The target is a Mor transcription activator family protein from Spartinivicinus.

Target sequence: MSIMNELTETIGEQAAIKLGQCLGGARLYIPRVIGKGHLITLAVGHEAANKIAARLSGQTIHFPTKNEFKELRNQLIRKEYINTKPSTGVSRADLVALKYALSRRQVFNIIGCRGRKIKISTSN

Starting nanobody (VHH), numbered sequentially along the chain: QVQLVESGGGLVQAGGSLRLSCAASGSLSGYDRYGWYRQAPGKERELVAAINEFFGNIYYADSVKGRFTISRDNAKNTVYLQMNSLKPEDTAVYYCAAPGEDSTDVYWGQGTQVTVSS

Modelled complex:
Amino acid sequence: MSIMNELTETIGEQAAIKLGQCLGGARLYIPRVIGKGHLITLAVGHEAANKIAARLSGQTIHFPTKNEFKELRNQLIRKEYINTKPSTGVSRADLVALKYALSRRQVFNIIGCRGRKIKISTSN
Amino acid sequence: QVQLVESGGGLVQAGGSLRLSCAASGSLSGYDRYGWYRQAPGKERELVAAINEFFGNIYYADSVKGRFTISRDNAKNTVYLQMNSLKPEDTAVYYCAAPGEDSTDVYWGQGTQVTVSS
């Protein structure tokens, strides 16, 4: 099982992406107890850090690269875009843009809708 | 029960400033994802600024970049939009919004009118 898969199963995809923003590409020893001043705790909080220690302590971890975590984020964005149900007054792209604080252009680049805005008459 | 309540709208001369506030209550206590939308008459609602403190991202629409600043005061559960160098084209109803934990929910405020005169 890859380290990326271990992290996402241990702390979830959102927390793994956050961890990658801080520690992507790092090589780090995982102590049995991850204290509150530790880089992992500062990145993802005590609860997630304790789960990482429970599963991965006693070894040195080569974290996936920052680009690999960015790919994880983009995969999640694509999944959420497909599964988004339109709400009143906003498009699927706008909901994803709001949630991730990205531009509509960035969202369209991630999901692959190049050069055309499909006007889906979504309910509401 | 979640509520978003905007305040700080009003009438201002071009070149002036306003600060909008959005107070969040209920299950949004400690929430870290917000946006400001605006809607001018006859136009679609547009995302003006967004903040995702979980990932550390901030977005501004090109039309307001450099003039508007979104910020959050976690202790007060309040999101702000500082609007400087206002132009008549900024005239709109401004809405605070928070995305739900699933992608189907958006929590909207009631809106606050901003009118920028020449």
């Amino acid at each position: 099982m890859s380290i990326m898969n271990e992290l996402t199963e241990t702390i979830g995809e959102q927390a793994a992406i956050k961890l990658g923003q801080c520690l992507g590409g790092a090589r780090l020893y995982i102590p049995r107890v991850i204290g509150k001043g530790h880089l992992i705790t500062l990145a993802v909080g005590h609860e997630a850090a304790n789960k990482i220690a429970a599963r991965l302590s006693g070894q040195t971890i080569h974290f996936p690269t920052k680009n690999e975590f960015k790919e994880l984020r983009n995969q999640l964005i694509r999944k959420e875009y497909i599964n988004t149900k339109p709400s009143t007054g906003v498009s699927r792209a706008d909901l994803v843009a709001l949630k991730y604080a990205l531009s509509r252009r960035q969202v369209f680049n991630i999901i692959g809708c190049r050069g055309r805005k499909i006007k889906i008459s979504t309910s509401n | 029960q979640v509520q978003l309540v905007e305040s700080g709208g009003g009438l201002v001369q071009a070149g002036g400033s306003l600060r909008l506030s959005c107070a969040a209550s209920g299950s949004l206590s400690g929430y870290d994802r917000y946006g400001w939308y605006r809607q001018a008459p006859g136009k679609e609602r547009e995302l003006v600024a967004a903040i995702n403190e979980f990932f550390g991202n901030i977005y501004y629409a090109d039309s307001v970049k450099g003039r508007f600043t979104i910020s959050r005061d976690n202790a007060k559960n309040t999101v702000y939009l500082q609007m400087n160098s206002l132009k008549p084209e900024d005239t709109a109803v401004y809405y605070c919004a928070a995305p739900g934990e699933d992608s189907t929910d958006v929590y909207w405020g009631q809106g606050t009118q901003v009118t920028v005169s020449s």

All structures and binding effects described here are computed predictions, and none is an experimental measurement.

## Variant 1: F54Y/E101L

Relative to the starting design, F54Y/E101L is predicted to be beneficial. In CDR2, Y54 lies against target Q14 and K18 as phenylalanine does, and keeps the backbone hydrogen bond to K18. In CDR3, L101 only grazes target K99, like the glutamate it replaces. One mutation adds a hydroxyl and the other removes a charge, but the unchanged contacts do not explain the gain or assign it to either. Both are carried forward in the new baseline.

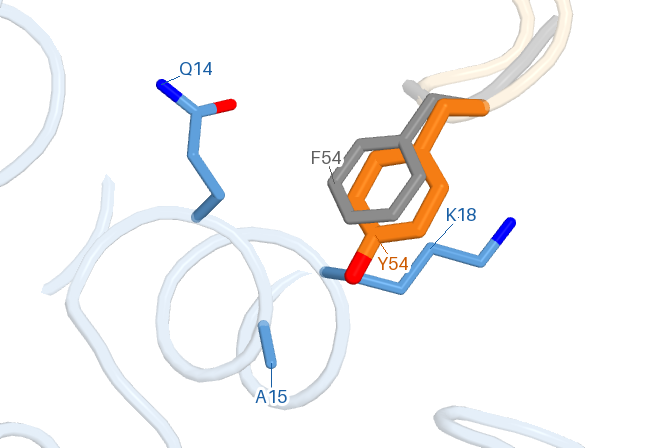
F54Y is shown beside target Q14, A15 and K18, with the old side chain in gray, the new one in orange and target residues in blue. These views use one predicted model apiece and draw its polar contacts as dashes; the text goes by what most predictions agree on, which may be fewer bonds.

## Variant 2: F55Y/N57W

F55Y/N57W is predicted to be strongly deleterious, and the complex cannot be modelled reliably. In the baseline, CDR2 residue F55 rests against target Q14, I17, K18, Q21 and Y100, while nearby N57 forms a hydrogen bond to the backbone of target Y100. Tyrosine preserves the ring at 55, whereas tryptophan replaces a small amide with a bulky indole. The latter is the more drastic change, although this pair does not separate their effects. Neither is kept.

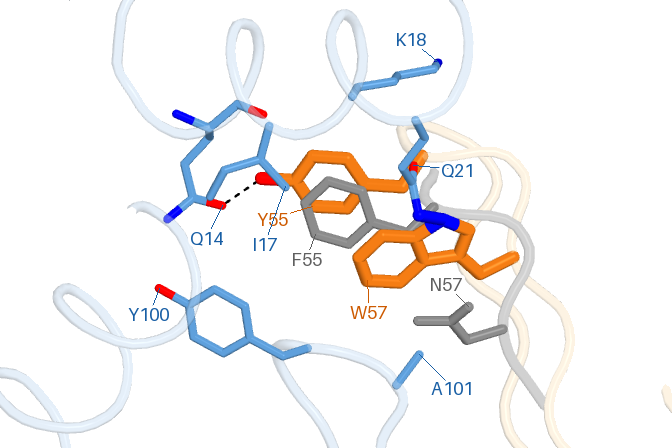
F55Y and N57W are shown with target Q14, I17, K18, Q21, Y100 and A101.

## Variant 3: A50L/G100R

A large deleterious effect is predicted for A50L/G100R, which yields no dependable binding geometry. Baseline A50 in CDR2 presents its methyl group to target L98 and A101, while G100 in CDR3 makes only marginal contact with target K99. Where alanine already reaches the target, leucine may lack room. The contribution of the arginine cannot be determined from this variant, and the baseline stands.

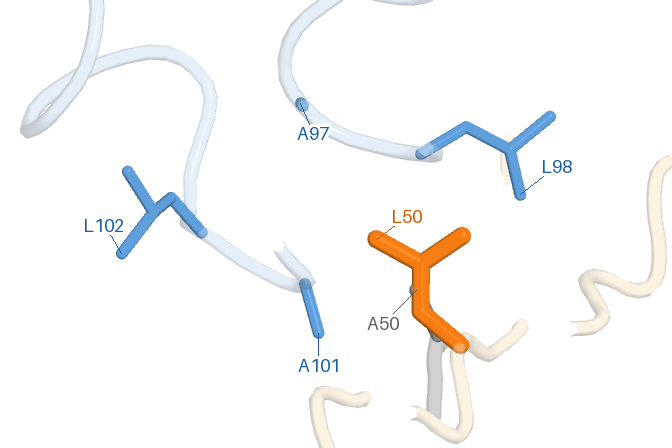
A50L is shown with target A97, L98, A101 and L102.

## Variant 4: R33T/A50W

R33T/A50W is also predicted to be strongly deleterious, with no reliable placement of the nanobody. Threonine shortens R33, a CDR1 residue only loosely associated with target Q14 and K99 in the baseline. Tryptophan puts a much larger side chain where A50 meets target L98 and A101. Together with variant 3, this suggests limited space at position 50, though each enlargement comes with another mutation. The pair is discarded.

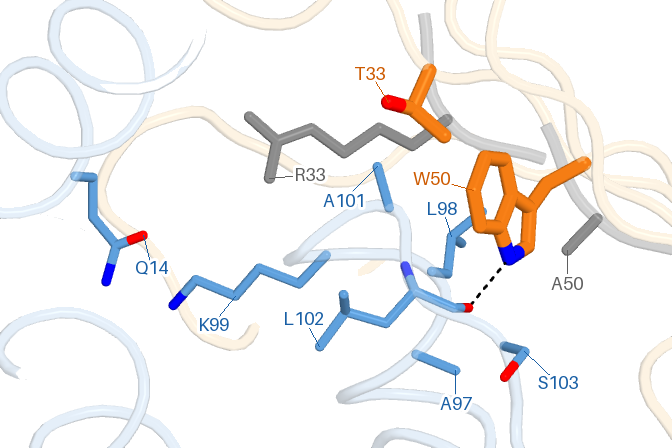
R33T and A50W are shown with target Q14, A97, L98, K99, A101, L102 and S103.

## Variant 5: Y34G/G35A

The adjacent CDR1 mutations Y34G/G35A are predicted to be highly deleterious and leave the binding mode unresolved. Both original residues merely brush target L98, so lost direct contacts are an unlikely explanation. Removing a ring and adding a methyl group could instead disturb the nanobody's own packing beneath its binding surface. Y34 and G35 are retained.

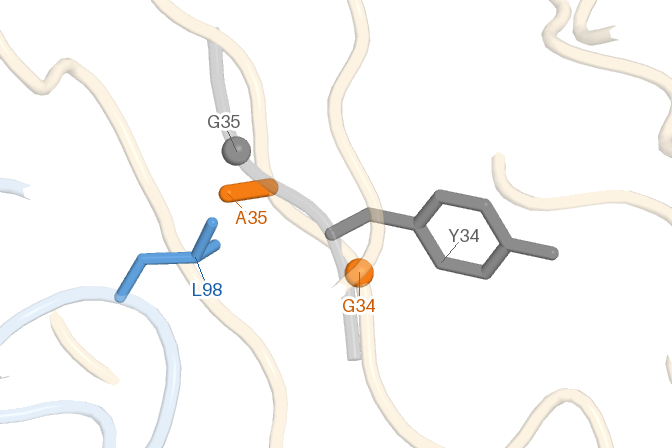
Y34G and G35A are shown near target L98.

## Variant 6: F55V/P99S

For F55V/P99S, the predicted effect is strongly deleterious, and no credible complex emerges. Valine is probably too short to cover the surface that F55 spans, from target Q14, I17, K18 and Q21 to Y100. In CDR3, serine replaces a proline that lies against target L98 and K99, offering less nonpolar surface. Either loss could account for the result, and neither mutation is adopted.

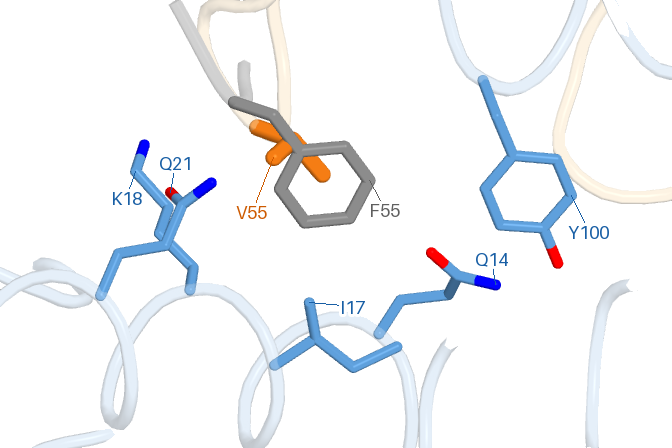
F55V is shown with target Q14, I17, K18, Q21 and Y100.

## Variant 7: F55Y/N57W/P99V

The triple mutant F55Y/N57W/P99V is predicted to be strongly deleterious and has no well-defined bound position. Valine keeps nonpolar character where P99 meets target L98 and K99, but it does not rescue the pair from variant 2. Disruption of the hydrogen bond from N57 to the target Y100 backbone remains a possible cause, and could mask any effect of valine. The baseline is unchanged.

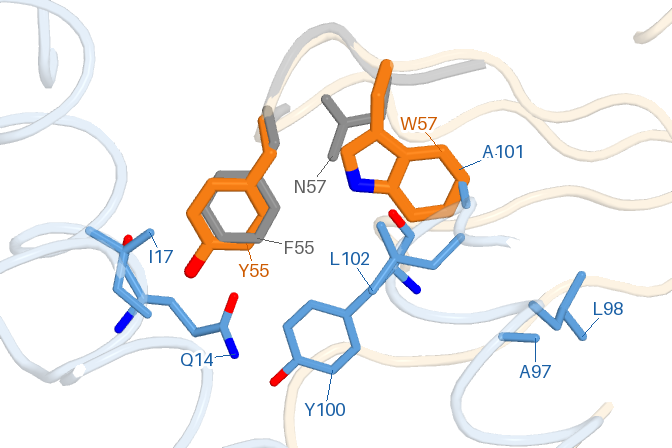
F55Y and N57W are shown with target Q14, I17, A97, L98, Y100, A101 and L102, with the variant superposed on the baseline complex.

## Variant 8: Y34V/S103I

Y34V/S103I is predicted to be deleterious by a wide margin. In CDR3, S103 only skims target K99, whereas I103 reaches target E80, T84, L95 and V96. Binder R33 settles against target K99, but binder V106 loses its contact with target L95. V34 remains as peripheral to target L98 as the tyrosine is. The added contacts thus bring no net benefit, perhaps because isoleucine displaces CDR3 or because the ring at 34 supports the fold. The variant is set aside.

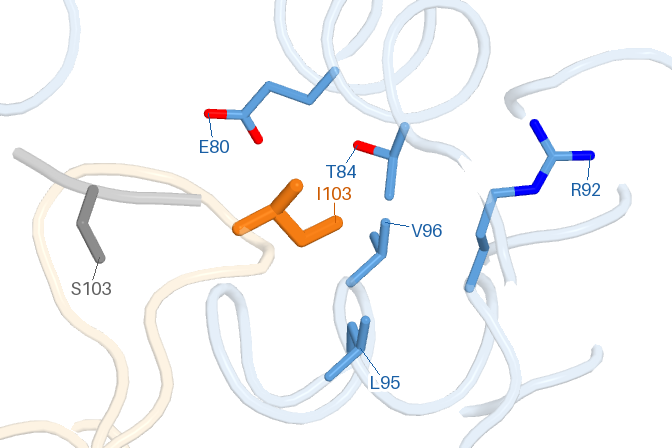
S103I is shown with target E80, T84, R92, L95 and V96, with the baseline binder superposed on the variant complex.

## Variant 9: N57P/S103N/T104L

Combining N57P/S103N/T104L is predicted to be strongly deleterious, and the binding geometry becomes uncertain. Proline cannot supply the hydrogen bond that N57 makes to the target Y100 backbone, and it also constrains CDR2. The other mutations enlarge binder S103, at the edge of target K99, and binder T104, which rests on target T84. With both loops altered, no single cause can be identified. None of the mutations is kept.

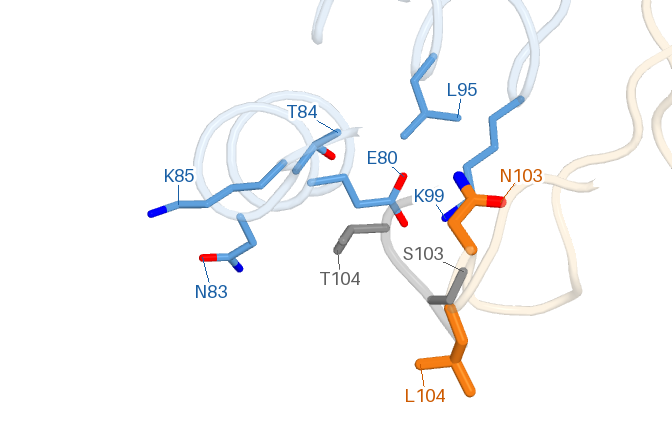
S103N and T104L are shown with target E80, N83, T84, K85, L95 and K99, with the variant overlaid on the baseline complex.

## Variant 10: N57Y/P99V/T104N

N57Y/P99V/T104N likewise has a strongly deleterious predicted effect, with no trustworthy model of the interface. The mutations replace the amide that binds the target Y100 backbone, the proline against target L98 and K99, and the threonine against target T84. Replacement of N57 is shared with variants 2, 7 and 9, which points toward that residue without isolating it. The baseline remains variant 1.

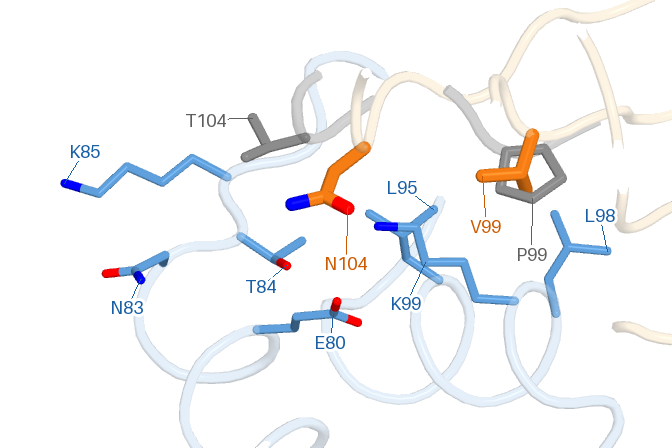
P99V and T104N are shown with target E80, N83, T84, K85, L95, L98 and K99, with the variant placed on the baseline complex.

## Variant 11: R33K/N52A/Y54K

R33K/N52A/Y54K is predicted to be highly deleterious and gives no convincing bound arrangement. Alanine removes the hydrogen bond from CDR2 residue N52 to the target K99 backbone. Lysine at 54 trades the ring against target Q14 and K18 for a positive charge that K18 could repel. R33K conserves charge at a position only lightly engaged with target Q14 and K99, so the CDR2 changes seem the likelier causes. The variant is dropped.

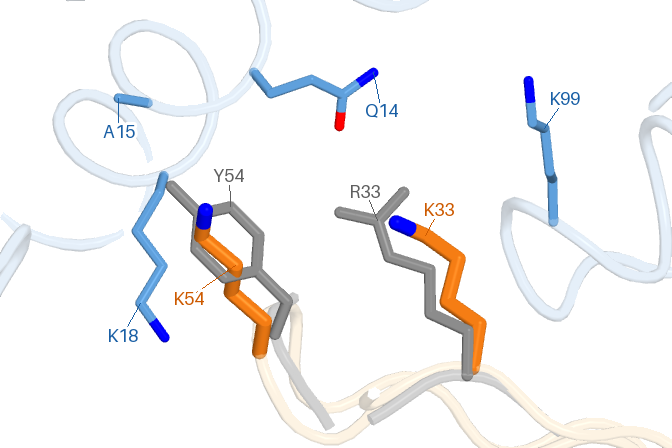
R33K and Y54K are shown with target Q14, A15, K18 and K99, with the variant overlaid on the baseline complex.

## Variant 12: R33A/F55Y/P99V

R33A/F55Y/P99V is predicted to be beneficial. A33 sits against target K99, which the arginine only grazes, and removing a positive charge beside this lysine may ease the approach. Y55 retains the contacts with target I17, K18, Q21 and Y100, including the backbone hydrogen bond to Q21, and adds a hydrogen bond to Q14. V99 covers target L98 and K99 as proline does. Elsewhere in CDR3, L101 now meets target Q14, and the backbone of binder S103 bonds to target K99.

All three mutations enter the baseline, with no individual credit established. F55Y and P99V are evidently tolerated in this setting, which strengthens the suspicion that replacing N57 harms variants 2, 7 and 10, although those also lack R33A.

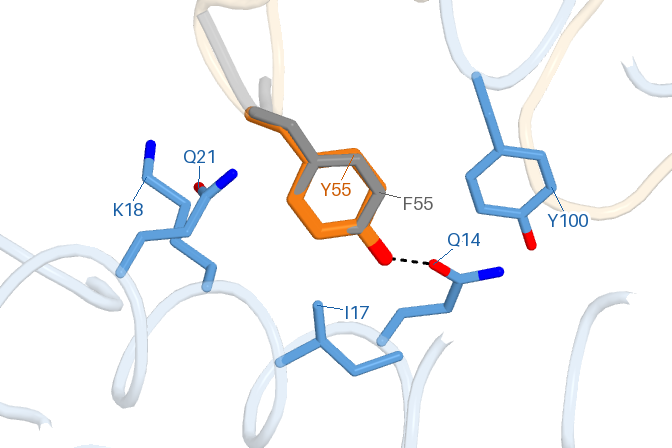
F55Y is shown with target Q14, I17, K18, Q21 and Y100.

## Variant 13: Y59N/G100R

A beneficial effect is predicted for Y59N/G100R. Despite its smaller size, N59 in CDR2 contacts the same target loop residues as tyrosine: A101, L102 and S103. R100, like glycine, stays at the margin of target K99. The gains appear elsewhere, with framework L47 reaching target D94 and binder T104 reaching target E80, suggesting a small adjustment in how the nanobody sits. Both mutations are carried forward. That arginine is accommodated here makes A50L the more probable liability in variant 3.

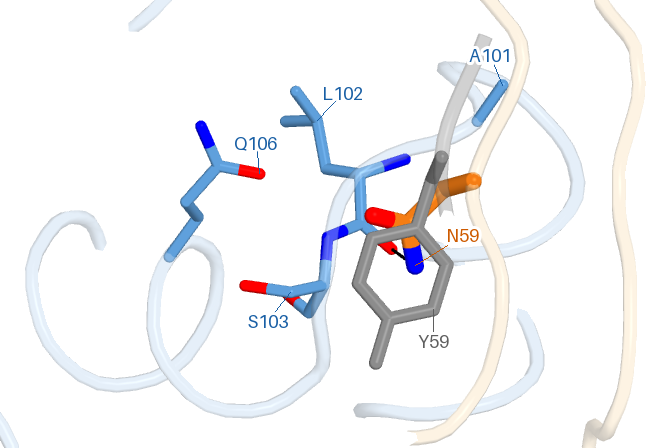
Y59N is shown with target A101, L102, S103 and Q106.

## Variant 14: L101D/T104N

L101D/T104N is predicted to be strongly deleterious. In the current baseline, L101 lies against target Q14 and its backbone forms hydrogen bonds with target Q14 and K99, whereas D101 makes no persistent contact. N104 exchanges threonine's contact with target E80 for a hydrogen bond to target K99. Binder Y37 gains target V90, but binder L47 loses target D94, binder V106 loses target L98, and the backbone bond from binder S103 to target K99 disappears. This pattern suggests that CDR3 is dislodged, even though aspartate might seem suited to a nearby lysine. The baseline is retained.

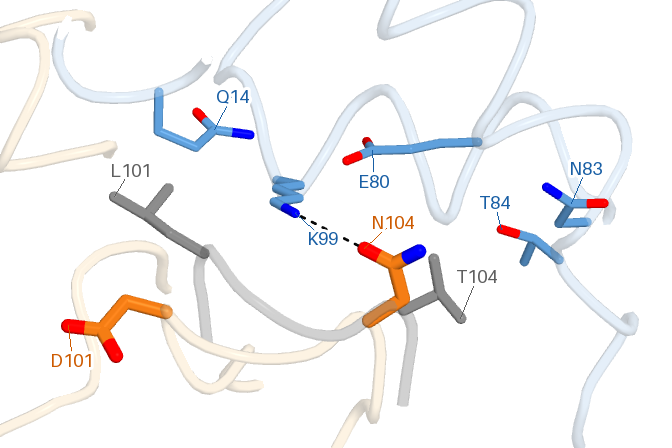
L101D and T104N are shown with target Q14, E80, N83, T84 and K99.

## Variant 15: Y34F/L101Q

The prediction for Y34F/L101Q is strongly deleterious. F34 remains peripheral to target L98, while Q101 gives up leucine's interactions with target Q14 and K99. Binder D32 gains a salt bridge with target K99, and binder Y54 reaches target A15. However, binder R45 loses its backbone pairing with target G89, binder L47 leaves target D94, and binder Y55 no longer bonds to the target Q14 backbone. As in variant 14, a polar replacement at 101 accompanies disengagement of that residue, although loss of the Y34 hydroxyl may also contribute. Neither mutation is kept.

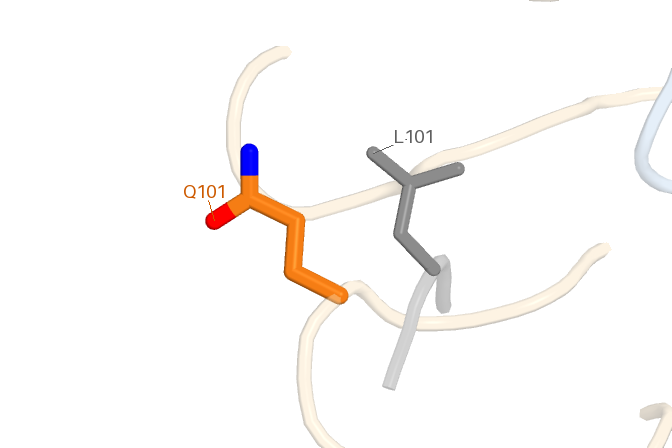
L101Q is shown with the baseline binder superposed on the variant complex and no target residue near enough to draw.

## Variant 16: N57Y/N59Y/T104N

N57Y/N59Y/T104N is predicted to have a large deleterious effect. Y57 lies against target Q21 and forms a hydrogen bond to it, replacing asparagine's bond to the target Y100 backbone. Y59 restores the starting residue against target A101, L102 and S103, and N104 bonds to target T84 and K99 in place of threonine's contact with target E80. Binder E44 gains a salt bridge with target R104, but binder R45, L47 and A50 lose their contacts with target G89, D94 and L98, respectively. The new polar interactions apparently do not compensate for looser seating on this part of the target, and the baseline stands.

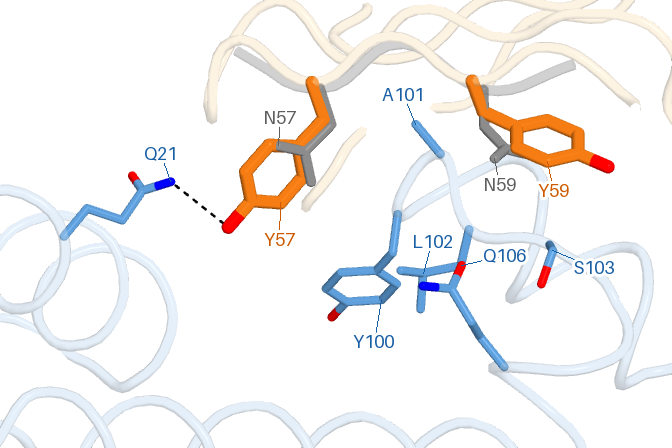
N57Y and N59Y are shown with target Q21, Y100, A101, L102, S103 and Q106.

## Variant 17: R100Q/L101H

R100Q/L101H is predicted to be deleterious, though less so than variants 14 and 15. Q100 only brushes target K99, as arginine does. H101 preserves both the contact with target Q14 and the backbone hydrogen bonds to target Q14 and K99, which may explain the smaller penalty. Binder Y55 loses its bond to the target Q14 backbone but gains one from its own backbone to target Q21, and binder Y54 bonds to the target A15 backbone. These exchanges do not clearly explain the decline. The variant is not adopted.

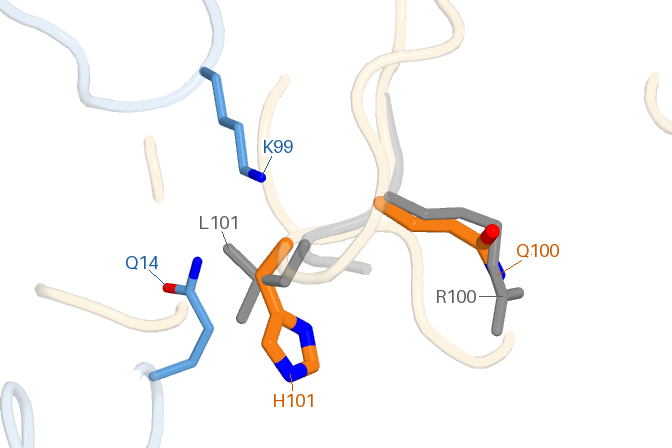
R100Q and L101H are shown with target Q14 and K99.

## Final design and target preferences

The best design is variant 13, which carries R33A/F54Y/F55Y/Y59N/P99V/G100R/E101L. It is predicted to be a large improvement over the starting nanobody, and its interface is modelled with confidence.

Final sequence: QVQLVESGGGLVQAGGSLRLSCAASGSLSGYDAYGWYRQAPGKERELVAAINEYYGNINYADSVKGRFTISRDNAKNTVYLQMNSLKPEDTAVYYCAAVRLDSTDVYWGQGTQVTVSS

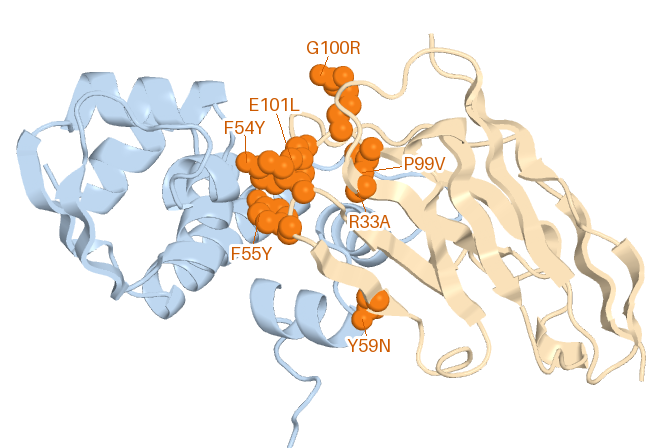
The whole final complex is shown with the target in pale blue, the binder in pale orange and side chains that differ from the start as orange spheres.

The predictions favor aromatic residues at binder positions 54 and 55, against the target helix bearing Q14, I17, K18 and Q21, with Y55 also touching target Y100 and bonding to Q14. They favor keeping binder N52 and N57, whose compact amides bind the backbone of target K99 and Y100. A smaller polar residue, N59, suffices against the target loop from A101 to S103.

Around target L98 and K99, the preferred binder side chains are modest and nonpolar: A33, A50 and V99. Leucine is preferred at binder 101, where the side chain meets target Q14 and the backbone bonds to target Q14 and K99. Binder Y37, L47, V106 and W108 together cover the target surface formed by V90, D94, L95, A97 and L98. The backbone pairing of binder R45 with target G89 and a salt bridge from binder D62 to target R105 complete the framework's contribution.

Because mutations are always combined, the warnings for individual positions are inferences. The predictions disfavor enlarging binder A50, replacing N52 or N57, removing the rings at 54 or 55, and placing aspartate or glutamine at 101. Changes to binder Y34, G35, S103 and T104 also occur only in deleterious variants. Above all, they favor preserving the fit around target L98, K99 and Y100 over adding peripheral contacts at its expense.